Substitutions in an antibody Fv modelled against a DHHA1 domain

The binder covers a stretch of β-sheet, its adjoining loops and one flank of a helix on a DHHA1 domain-containing protein from Actinomycetes. All structures and outcomes here are computed, with binding judged from a modelled interface and never measured.

Target sequence: GRPAAVALAGISSDTGKPVIFVAVNGPAQDSGIKAGDLVRSASVILGGGGGGKPDFAQGGGQDARKIGEALRAVEQQVRSQQVSEA

Starting Fv: VH: QVQLVQSGAEVKKPGSSVKVSCKASGGTLSSYIISWVRQAPGQGLEWMGGILFGFDKTNYAQKFQGRVTITADESTSTAYMELSSLRSEDTAVYYCARTNGPRGGVGILGKLALAIWGQGTTVTVSS VL: QSALTQPASVSASPGQSITISCTGTSSDVGNLFFVSWYQQHPGKAPKLLIFDVSKRPSGVSHRFSGSKSGNTASLTISGLQAEDEADYYCSSILTPLNLVFGTGTKVTVL

Co-folded model of the target and the binder:
Amino acid sequence: GRPAAVALAGISSDTGKPVIFVAVNGPAQDSGIKAGDLVRSASVILGGGGGGKPDFAQGGGQDARKIGEALRAVEQQVRSQQVSEA
Amino acid sequence: QVQLVQSGAEVKKPGSSVKVSCKASGGTLSSYIISWVRQAPGQGLEWMGGILFGFDKTNYAQKFQGRVTITADESTSTAYMELSSLRSEDTAVYYCARTNGPRGGVGILGKLALAIWGQGTTVTVSS
Amino acid sequence: QSALTQPASVSASPGQSITISCTGTSSDVGNLFFVSWYQQHPGKAPKLLIFDVSKRPSGVSHRFSGSKSGNTASLTISGLQAEDEADYYCSSILTPLNLVFGTGTKVTVL
Repeated sequence: GRPAAVALAGISSDTGKPVIFVAVNGPAQDSGIKAGDLVRSASVILGGGGGGKPDFAQGGGQDARKIGEALRAVEQQVRSQQVSEA
Repeated sequence: QVQLVQSGAEVKKPGSSVKVSCKASGGTLSSYIISWVRQAPGQGLEWMGGILFGFDKTNYAQKFQGRVTITADESTSTAYMELSSLRSEDTAVYYCARTNGPRGGVGILGKLALAIWGQGTTVTVSS
Repeated sequence: QSALTQPASVSASPGQSITISCTGTSSDVGNLFFVSWYQQHPGKAPKLLIFDVSKRPSGVSHRFSGSKSGNTASLTISGLQAEDEADYYCSSILTPLNLVFGTGTKVTVL
């Protein structure tokens, strides 16, 4: 199918701290999009770190107020790497 | 609303395999998470594994690792669970269940609960 | 695998309130992330009652409420009614593809 990614974020009810997970499908990986890269970028925004495999990764940070910004950054990074030829 | 319709009851011999289907009607499974949960007679719910539909990304509970395979067919909106090397203790009702998110993109993890359940498939393993 | 412990049974008379606990028991699942609760009547598939610790899906009675303190989540059923007699399960969502159920609690309405 087409390149696709899913990003999920939330607040741990135990710690109050943000967590983020990213998955990317095969076509997205073939175009150079890696879940680990997206999570590392998002986790920096959250004030932490993360990583994982090219198809699935997780991370987190300290500042749950930044979840929206982190998710938008993932979406923007995926979209910029998937910009279709005009 | 989406409904999950599972394949019919099965009677199996020890050592064989079973493959249960879970088909969505009235909607799609693409980019949703499908879990398989079983319940032995008189026992509780036991998560077996799940798949991010359309991404072919799976994970399995440690107890079932090596015996369970969860797959998806996007063209028919159907998920499958195959359990091999069946034993009598595998006699149970097997459920598929779908989350209400993420819907093809960005989502909030705390909203990922099993909101939509199939009717269940009884698998009986006897000699 | 499952490490979420619930009482085996709880009973009360109609109109009373009950609380069902759900406690993690190991470091791998001891921290309760994103707790959900399910109701199951005999012979039926489970039904989602509570997600994200305390949130009710549309159509679920306000008599059901959820909370969490430390490593223990709680489901409270107020104004107990005969139809509340069922099995109740907690679950914790550890990652999008990793979830664990509690041991289950049978609620009996006296």

Binder residues carry the prefix HC (heavy chain) or LC (light chain), and unprefixed residues belong to the target. Numbering is sequential along each chain and follows no antibody scheme. Each variant is built on and compared with the template, the most favourable design up to that point, which is initially the starting Fv.

At the outset, CDR-H3 forms backbone hydrogen bonds with the target strand at A7 and A9. CDR-H2 lies over A4 to V6, A23 to N25 and F56, while the light chain spans G10 to D14 and reaches L8 and F21.

LC T95Y is predicted to be tolerated. The CDR-L3 threonine rests against F21, whereas tyrosine reaches S12 and V19 and hydrogen-bonds to Q58. The Fv shifts, and HC P102 and HC L112 lose contact with L8, so gains and losses may cancel. The template is unchanged.

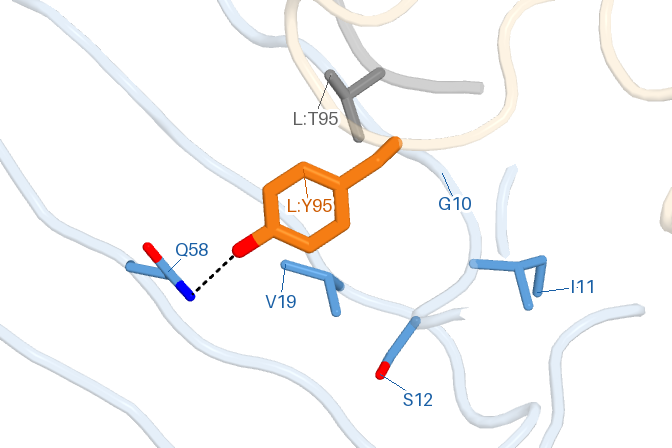
LC T95Y near target S12, V19 and Q58, with the old binder overlaid on the new pose, the old side chain gray, the new one orange and target residues blue. In every panel, a dashed line is a polar contact in that particular model; the discussion ignores those that don't recur across predictions.

HC G107V + LC V53Q is expected to hurt. In CDR-H3, valine loses the glycine's backbone hydrogen bonds to A7 and A9, and the Fv moves. In CDR-L2, glutamine gives up only a faint contact with S13. The lost strand pairing is the likelier cause, although neither substitution is isolated.

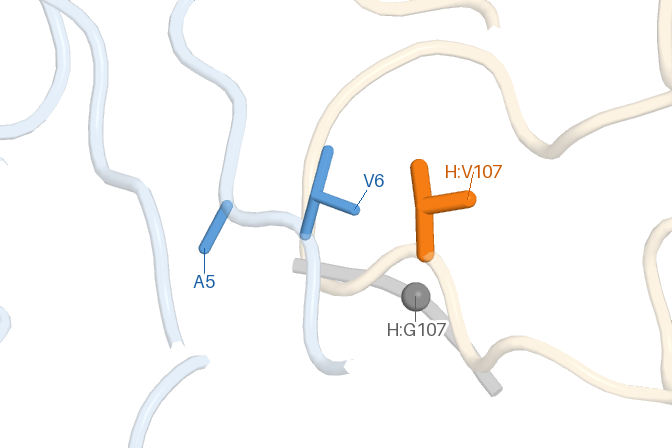
HC G107V near target A5 and V6, with the old binder overlaid on the new pose.

With HC L52Y + HC F55P + HC I108L, predicted affinity is lower. In CDR-H2, tyrosine improves on the leucine's marginal contact, meeting V6, L8 and A23, but proline lacks the phenylalanine's contacts with A5, V24 and N25. Position 108 in CDR-H3 remains loosely engaged. Losing the broad ring at 55 may outweigh the gain at 52.

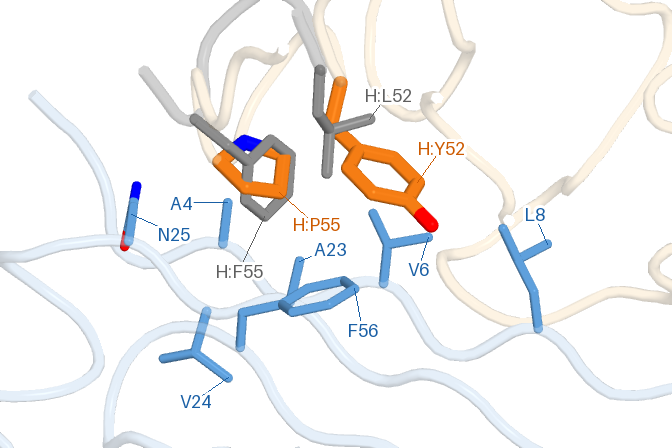
HC F55P and HC L52Y among target A4, V6, L8, A23, V24 and N25.

HC L52F + HC G107M is predicted to be severely damaging. No reliable complex emerges, so the new contacts cannot be read. Because the previous variant still docks with an aromatic residue at 52, suspicion falls on the methionine, which replaces the strand-pairing glycine.

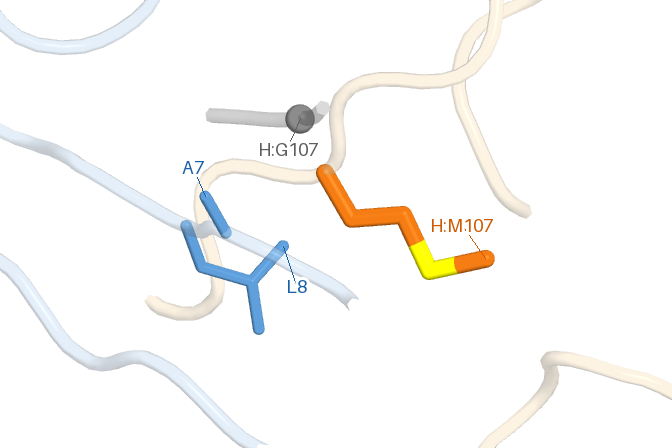
HC G107M beside target A7 and L8, with the variant overlaid on the template's pose.

HC P102T leaves predicted affinity about the same and is not retained. The CDR-H3 proline contacts V6 and L8; threonine keeps only L8, which HC L109 now also meets. The proline ring appears dispensable.

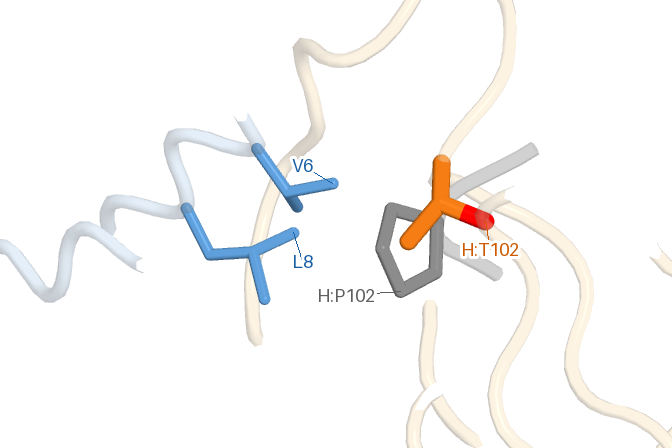
HC P102T beside target V6 and L8.

HC F55L + HC G107S is predicted to bind far more weakly, and its placement on the target is too uncertain to interpret. The pair removes both the ring covering the V6 and A23 patch and the glycine bonded to A7 and A9. Either or both could be responsible.

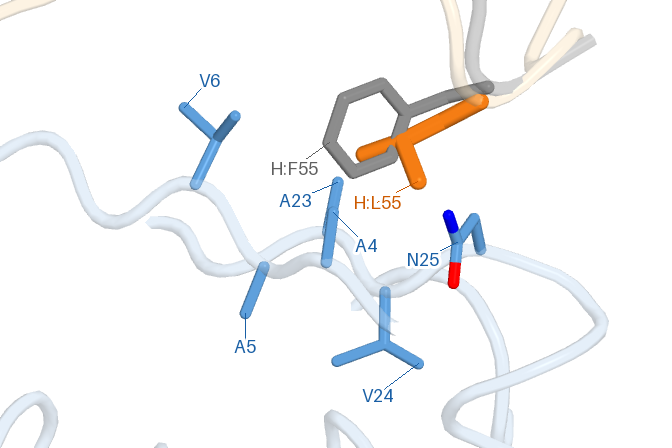
HC F55L near target A4 to V6 and A23 to N25, with the variant overlaid on the template's pose.

HC G107E alone is predicted to be damaging. The hydrogen bonds to A7 and A9 disappear, glutamate merely grazes A5, and the Fv is displaced. This isolates position 107 and suggests that close backbone pairing leaves little room for a side chain, consistent with the valine, methionine and serine variants.

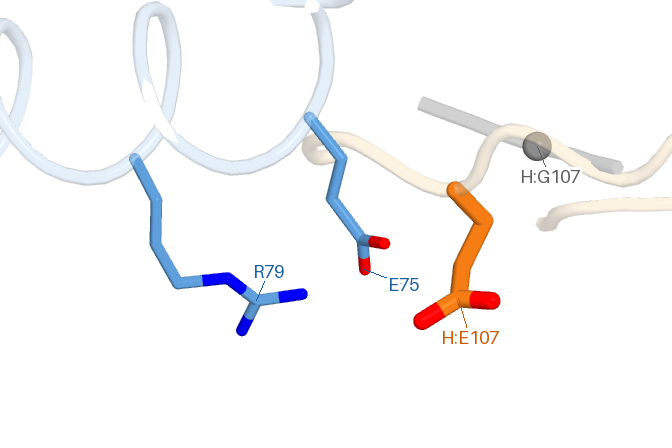
HC G107E with target E75 and R79, the old binder overlaid on the new pose.

For HC G105Q + HC L109I, both in CDR-H3, predicted affinity falls. Glutamine, like glycine, only skims A5 to A7. Isoleucine preserves the backbone bond to A9 but lies against that alanine and loses F21. Branching nearer the backbone may shorten its useful reach, though the glutamine could also contribute.

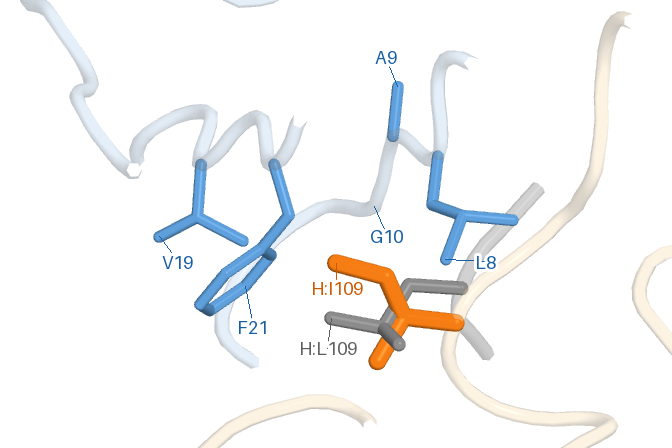
HC L109I among target L8, A9, G10, V19 and F21.

HC K57H is predicted to be neutral. In CDR-H2, histidine lies against F56 as lysine does, suggesting that either can cover this ring. Elsewhere a hydrogen bond from LC N31 to D14 appears while LC F34 loses I11. The template keeps its lysine.

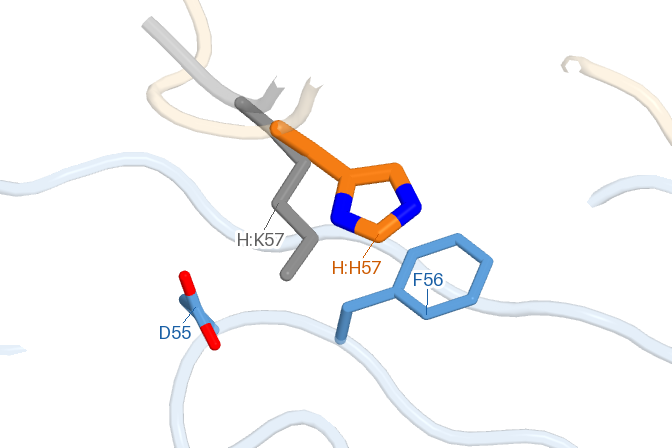
HC K57H beside target D55 and F56.

HC I108R is predicted to be advantageous. Isoleucine only brushes A9 and L71, whereas arginine settles against I67 on the helix, and neighbouring HC L109 gains L8. No salt bridge appears, so the benefit may come from the length of the side chain more than its charge. This variant becomes the template.

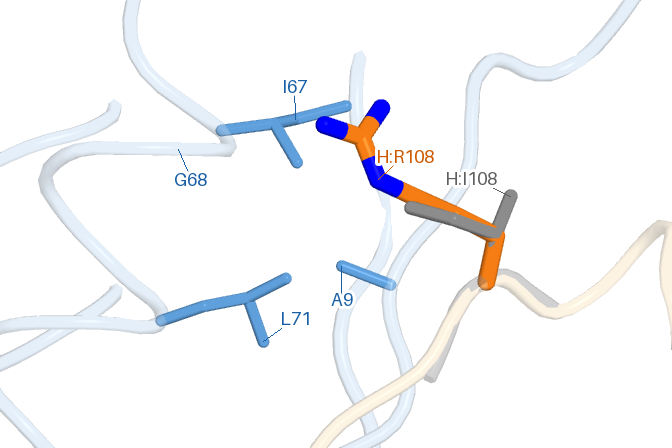
HC I108R near target A9, I67, G68 and L71.

HC F55N is expected to hurt. Of the phenylalanine's contacts with A4 to V6 and A23 to N25, asparagine keeps only N25. A small polar group presumably covers this largely nonpolar patch poorly, and the proline and leucine variants also fit a preference for a broad ring.

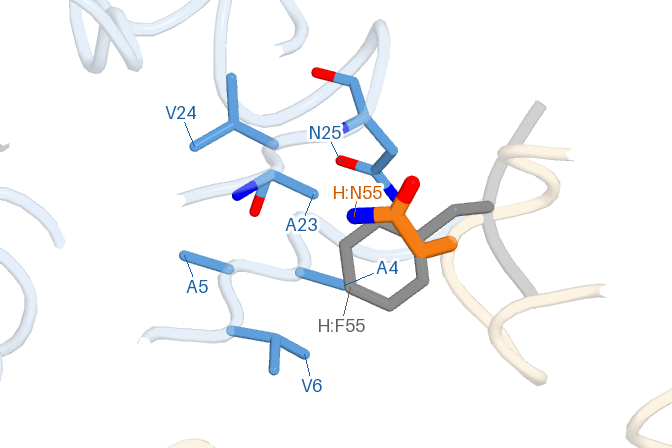
HC F55N facing target A4 to V6 and A23 to N25.

The HC L109S variant is predicted to bind more weakly. Serine maintains the backbone bond to A9 but loses the leucine's packing against L8, A9, G10 and F21. Strand pairing thus seems insufficient here without a hydrophobic side chain across the sheet.

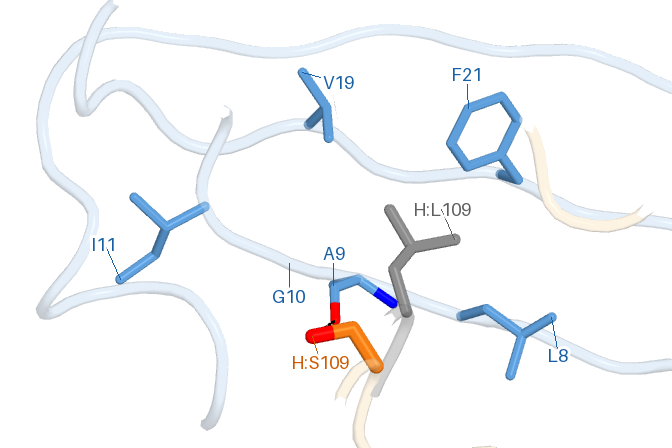
HC L109S among target L8 to I11, V19 and F21.

Predicted affinity is lower for HC S31G + HC N100G + HC R108S. Serine at 108 no longer reaches I67, which fits the earlier gain from arginine. Position 31 in CDR-H1 loses a slight contact with V6, and position 100 in CDR-H3 has no persistent contact either way. The glycines could nevertheless contribute by loosening their loops.

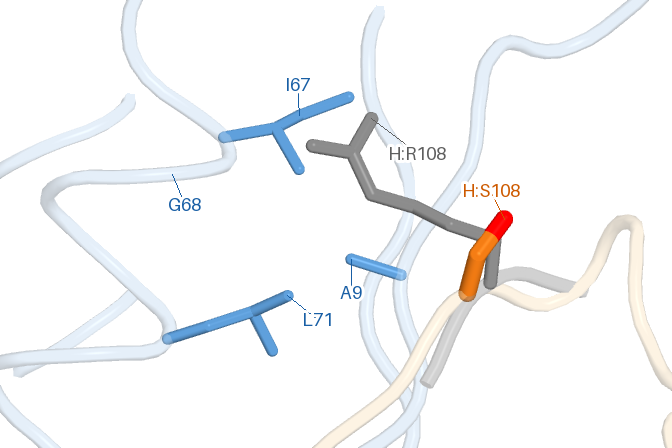
HC R108S near target A9, I67, G68 and L71.

HC V106I + HC L112N is predicted to be tolerated. Within CDR-H3, isoleucine firms up weak contacts with A7, L71 and E75, while asparagine largely releases L8, and HC L109 loses packing against A9 and G10. These effects may offset one another, and neither substitution is kept.

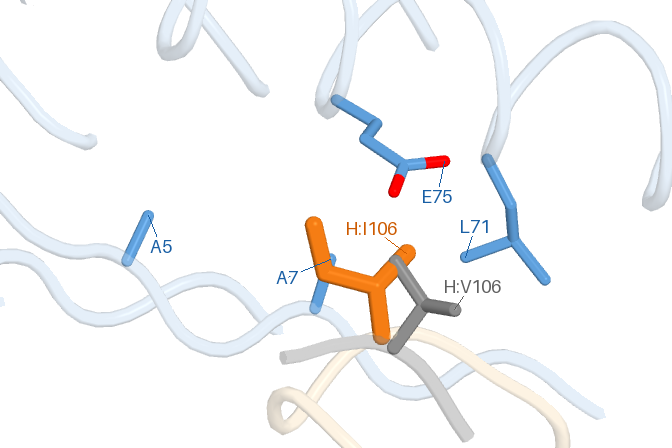
HC V106I near target A5, A7, L71 and E75.

HC P102V makes little predicted difference, although valine sits more loosely against V6 and L8 than proline. As with threonine, a small replacement seems acceptable without offering an advantage. The proline stays.

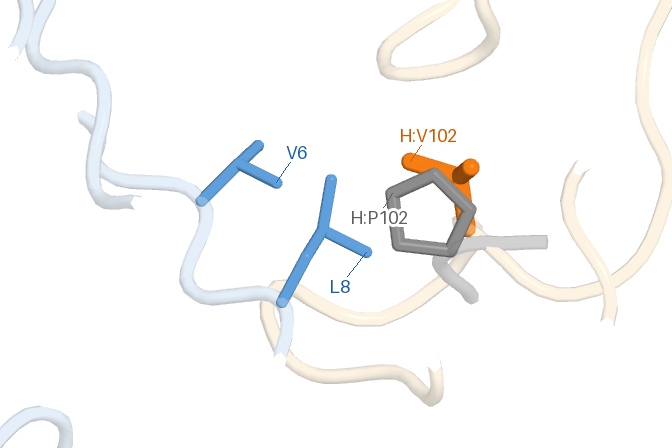
HC P102V beside target V6 and L8.

HC K57R + LC F33N is expected to help. Arginine preserves the F56 contact and the salt bridge that lysine makes to D55 in this template, and adds packing against D55. In CDR-L1, phenylalanine scarcely meets S12, whereas asparagine lies against it and hydrogen-bonds to S13, including its backbone. A small amide plausibly suits this polar loop, but the contributions cannot be separated. Both enter the template.

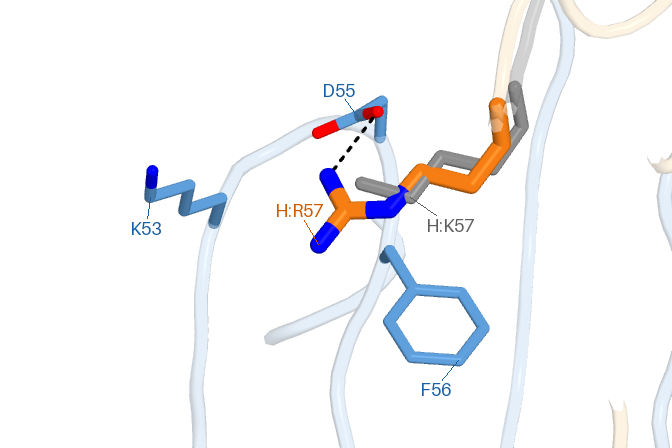
HC K57R near target K53, D55 and F56.

LC G30R + LC F34Y + LC I93L is predicted to bind more tightly. In CDR-L1, position 30 goes from no lasting contact to a backbone hydrogen bond with S13 and a salt bridge with D14. Tyrosine keeps the ring against G10 and I11 and adds a hydrogen bond to the I11 backbone. Position 93 in CDR-L3 stays clear of the target. LC D28 and LC N31 also bond to S13, and this polar network may outweigh the loss of the HC R57 salt bridge and of HC L109 contacts with L8 and F21. All three are carried forward.

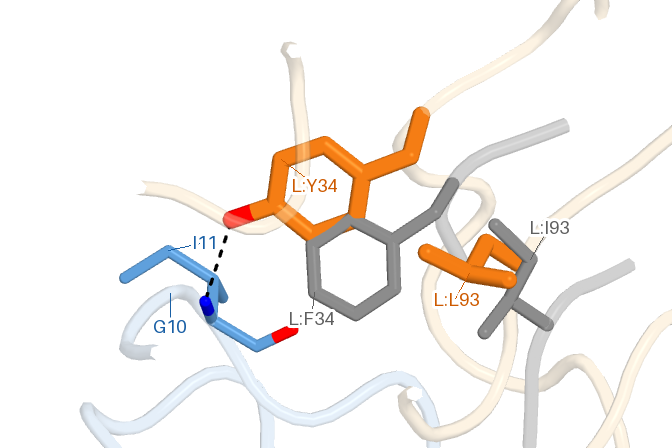
LC F34Y and LC I93L, shown with target G10 and I11.

With HC G105I + LC R30P, predicted affinity is higher. Isoleucine retains the backbone bond that glycine now makes to A7 and adds contacts with E75, V78 and R79 on the helix. Unlike the earlier glutamine, tried in another background, it appears to bridge strand and helix. Proline trades the arginine's hydrogen bond and salt bridge for packing against S13 and D14. Although neither substitution is isolated, the salt bridge seems inessential. Both are retained.

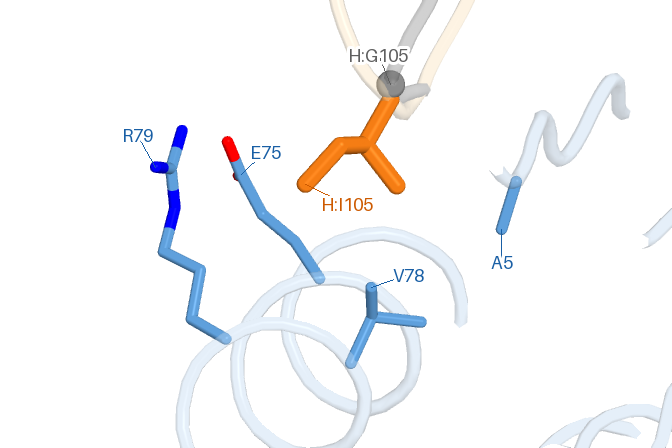
HC G105I near target A5, E75, V78 and R79.

This last template is the best design overall and is predicted to bind much more tightly than the starting Fv, with a confidently modelled interface. It carries HC K57R + HC G105I + HC I108R and LC G30P + LC F33N + LC F34Y + LC I93L.

Final Fv: VH: QVQLVQSGAEVKKPGSSVKVSCKASGGTLSSYIISWVRQAPGQGLEWMGGILFGFDRTNYAQKFQGRVTITADESTSTAYMELSSLRSEDTAVYYCARTNGPRGIVGRLGKLALAIWGQGTTVTVSS VL: QSALTQPASVSASPGQSITISCTGTSSDVPNLNYVSWYQQHPGKAPKLLIFDVSKRPSGVSHRFSGSKSGNTASLTISGLQAEDEADYYCSSLLTPLNLVFGTGTKVTVL

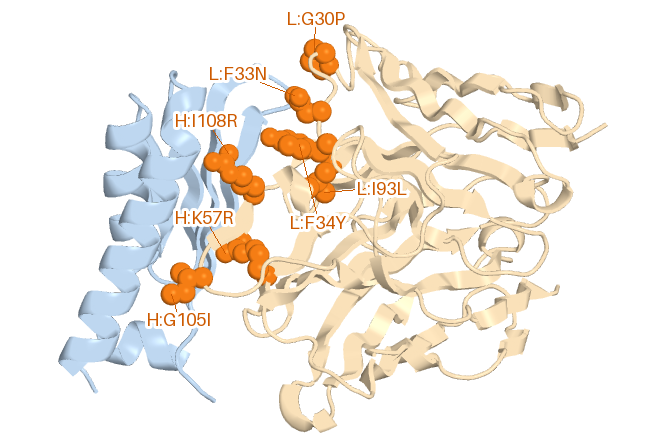
The final complex, with the target pale blue, the binder pale orange and side chains that differ from the start as orange spheres.

The predictions favour a binder that pairs its backbone with target A7 and A9, using glycine at HC 107, and covers the nonpolar sheet with phenylalanine at HC 55 and leucine at HC 109. Towards the helix they favour arginine at HC 108, although its I67 contact is not evident in the final model, and probably isoleucine at HC 105. From I11 to D14 they favour close hydrogen bonding by CDR-L1, with LC N31 and LC Y34 as the final partners and LC P30 and LC N33 packed alongside. That evidence, like the support for arginine at HC 57 against F56, comes from combined substitutions. HC 102 and LC 95 appear permissive. The changes to avoid are a side chain at HC 107, loss of the ring at HC 55 and a small polar residue at HC 109.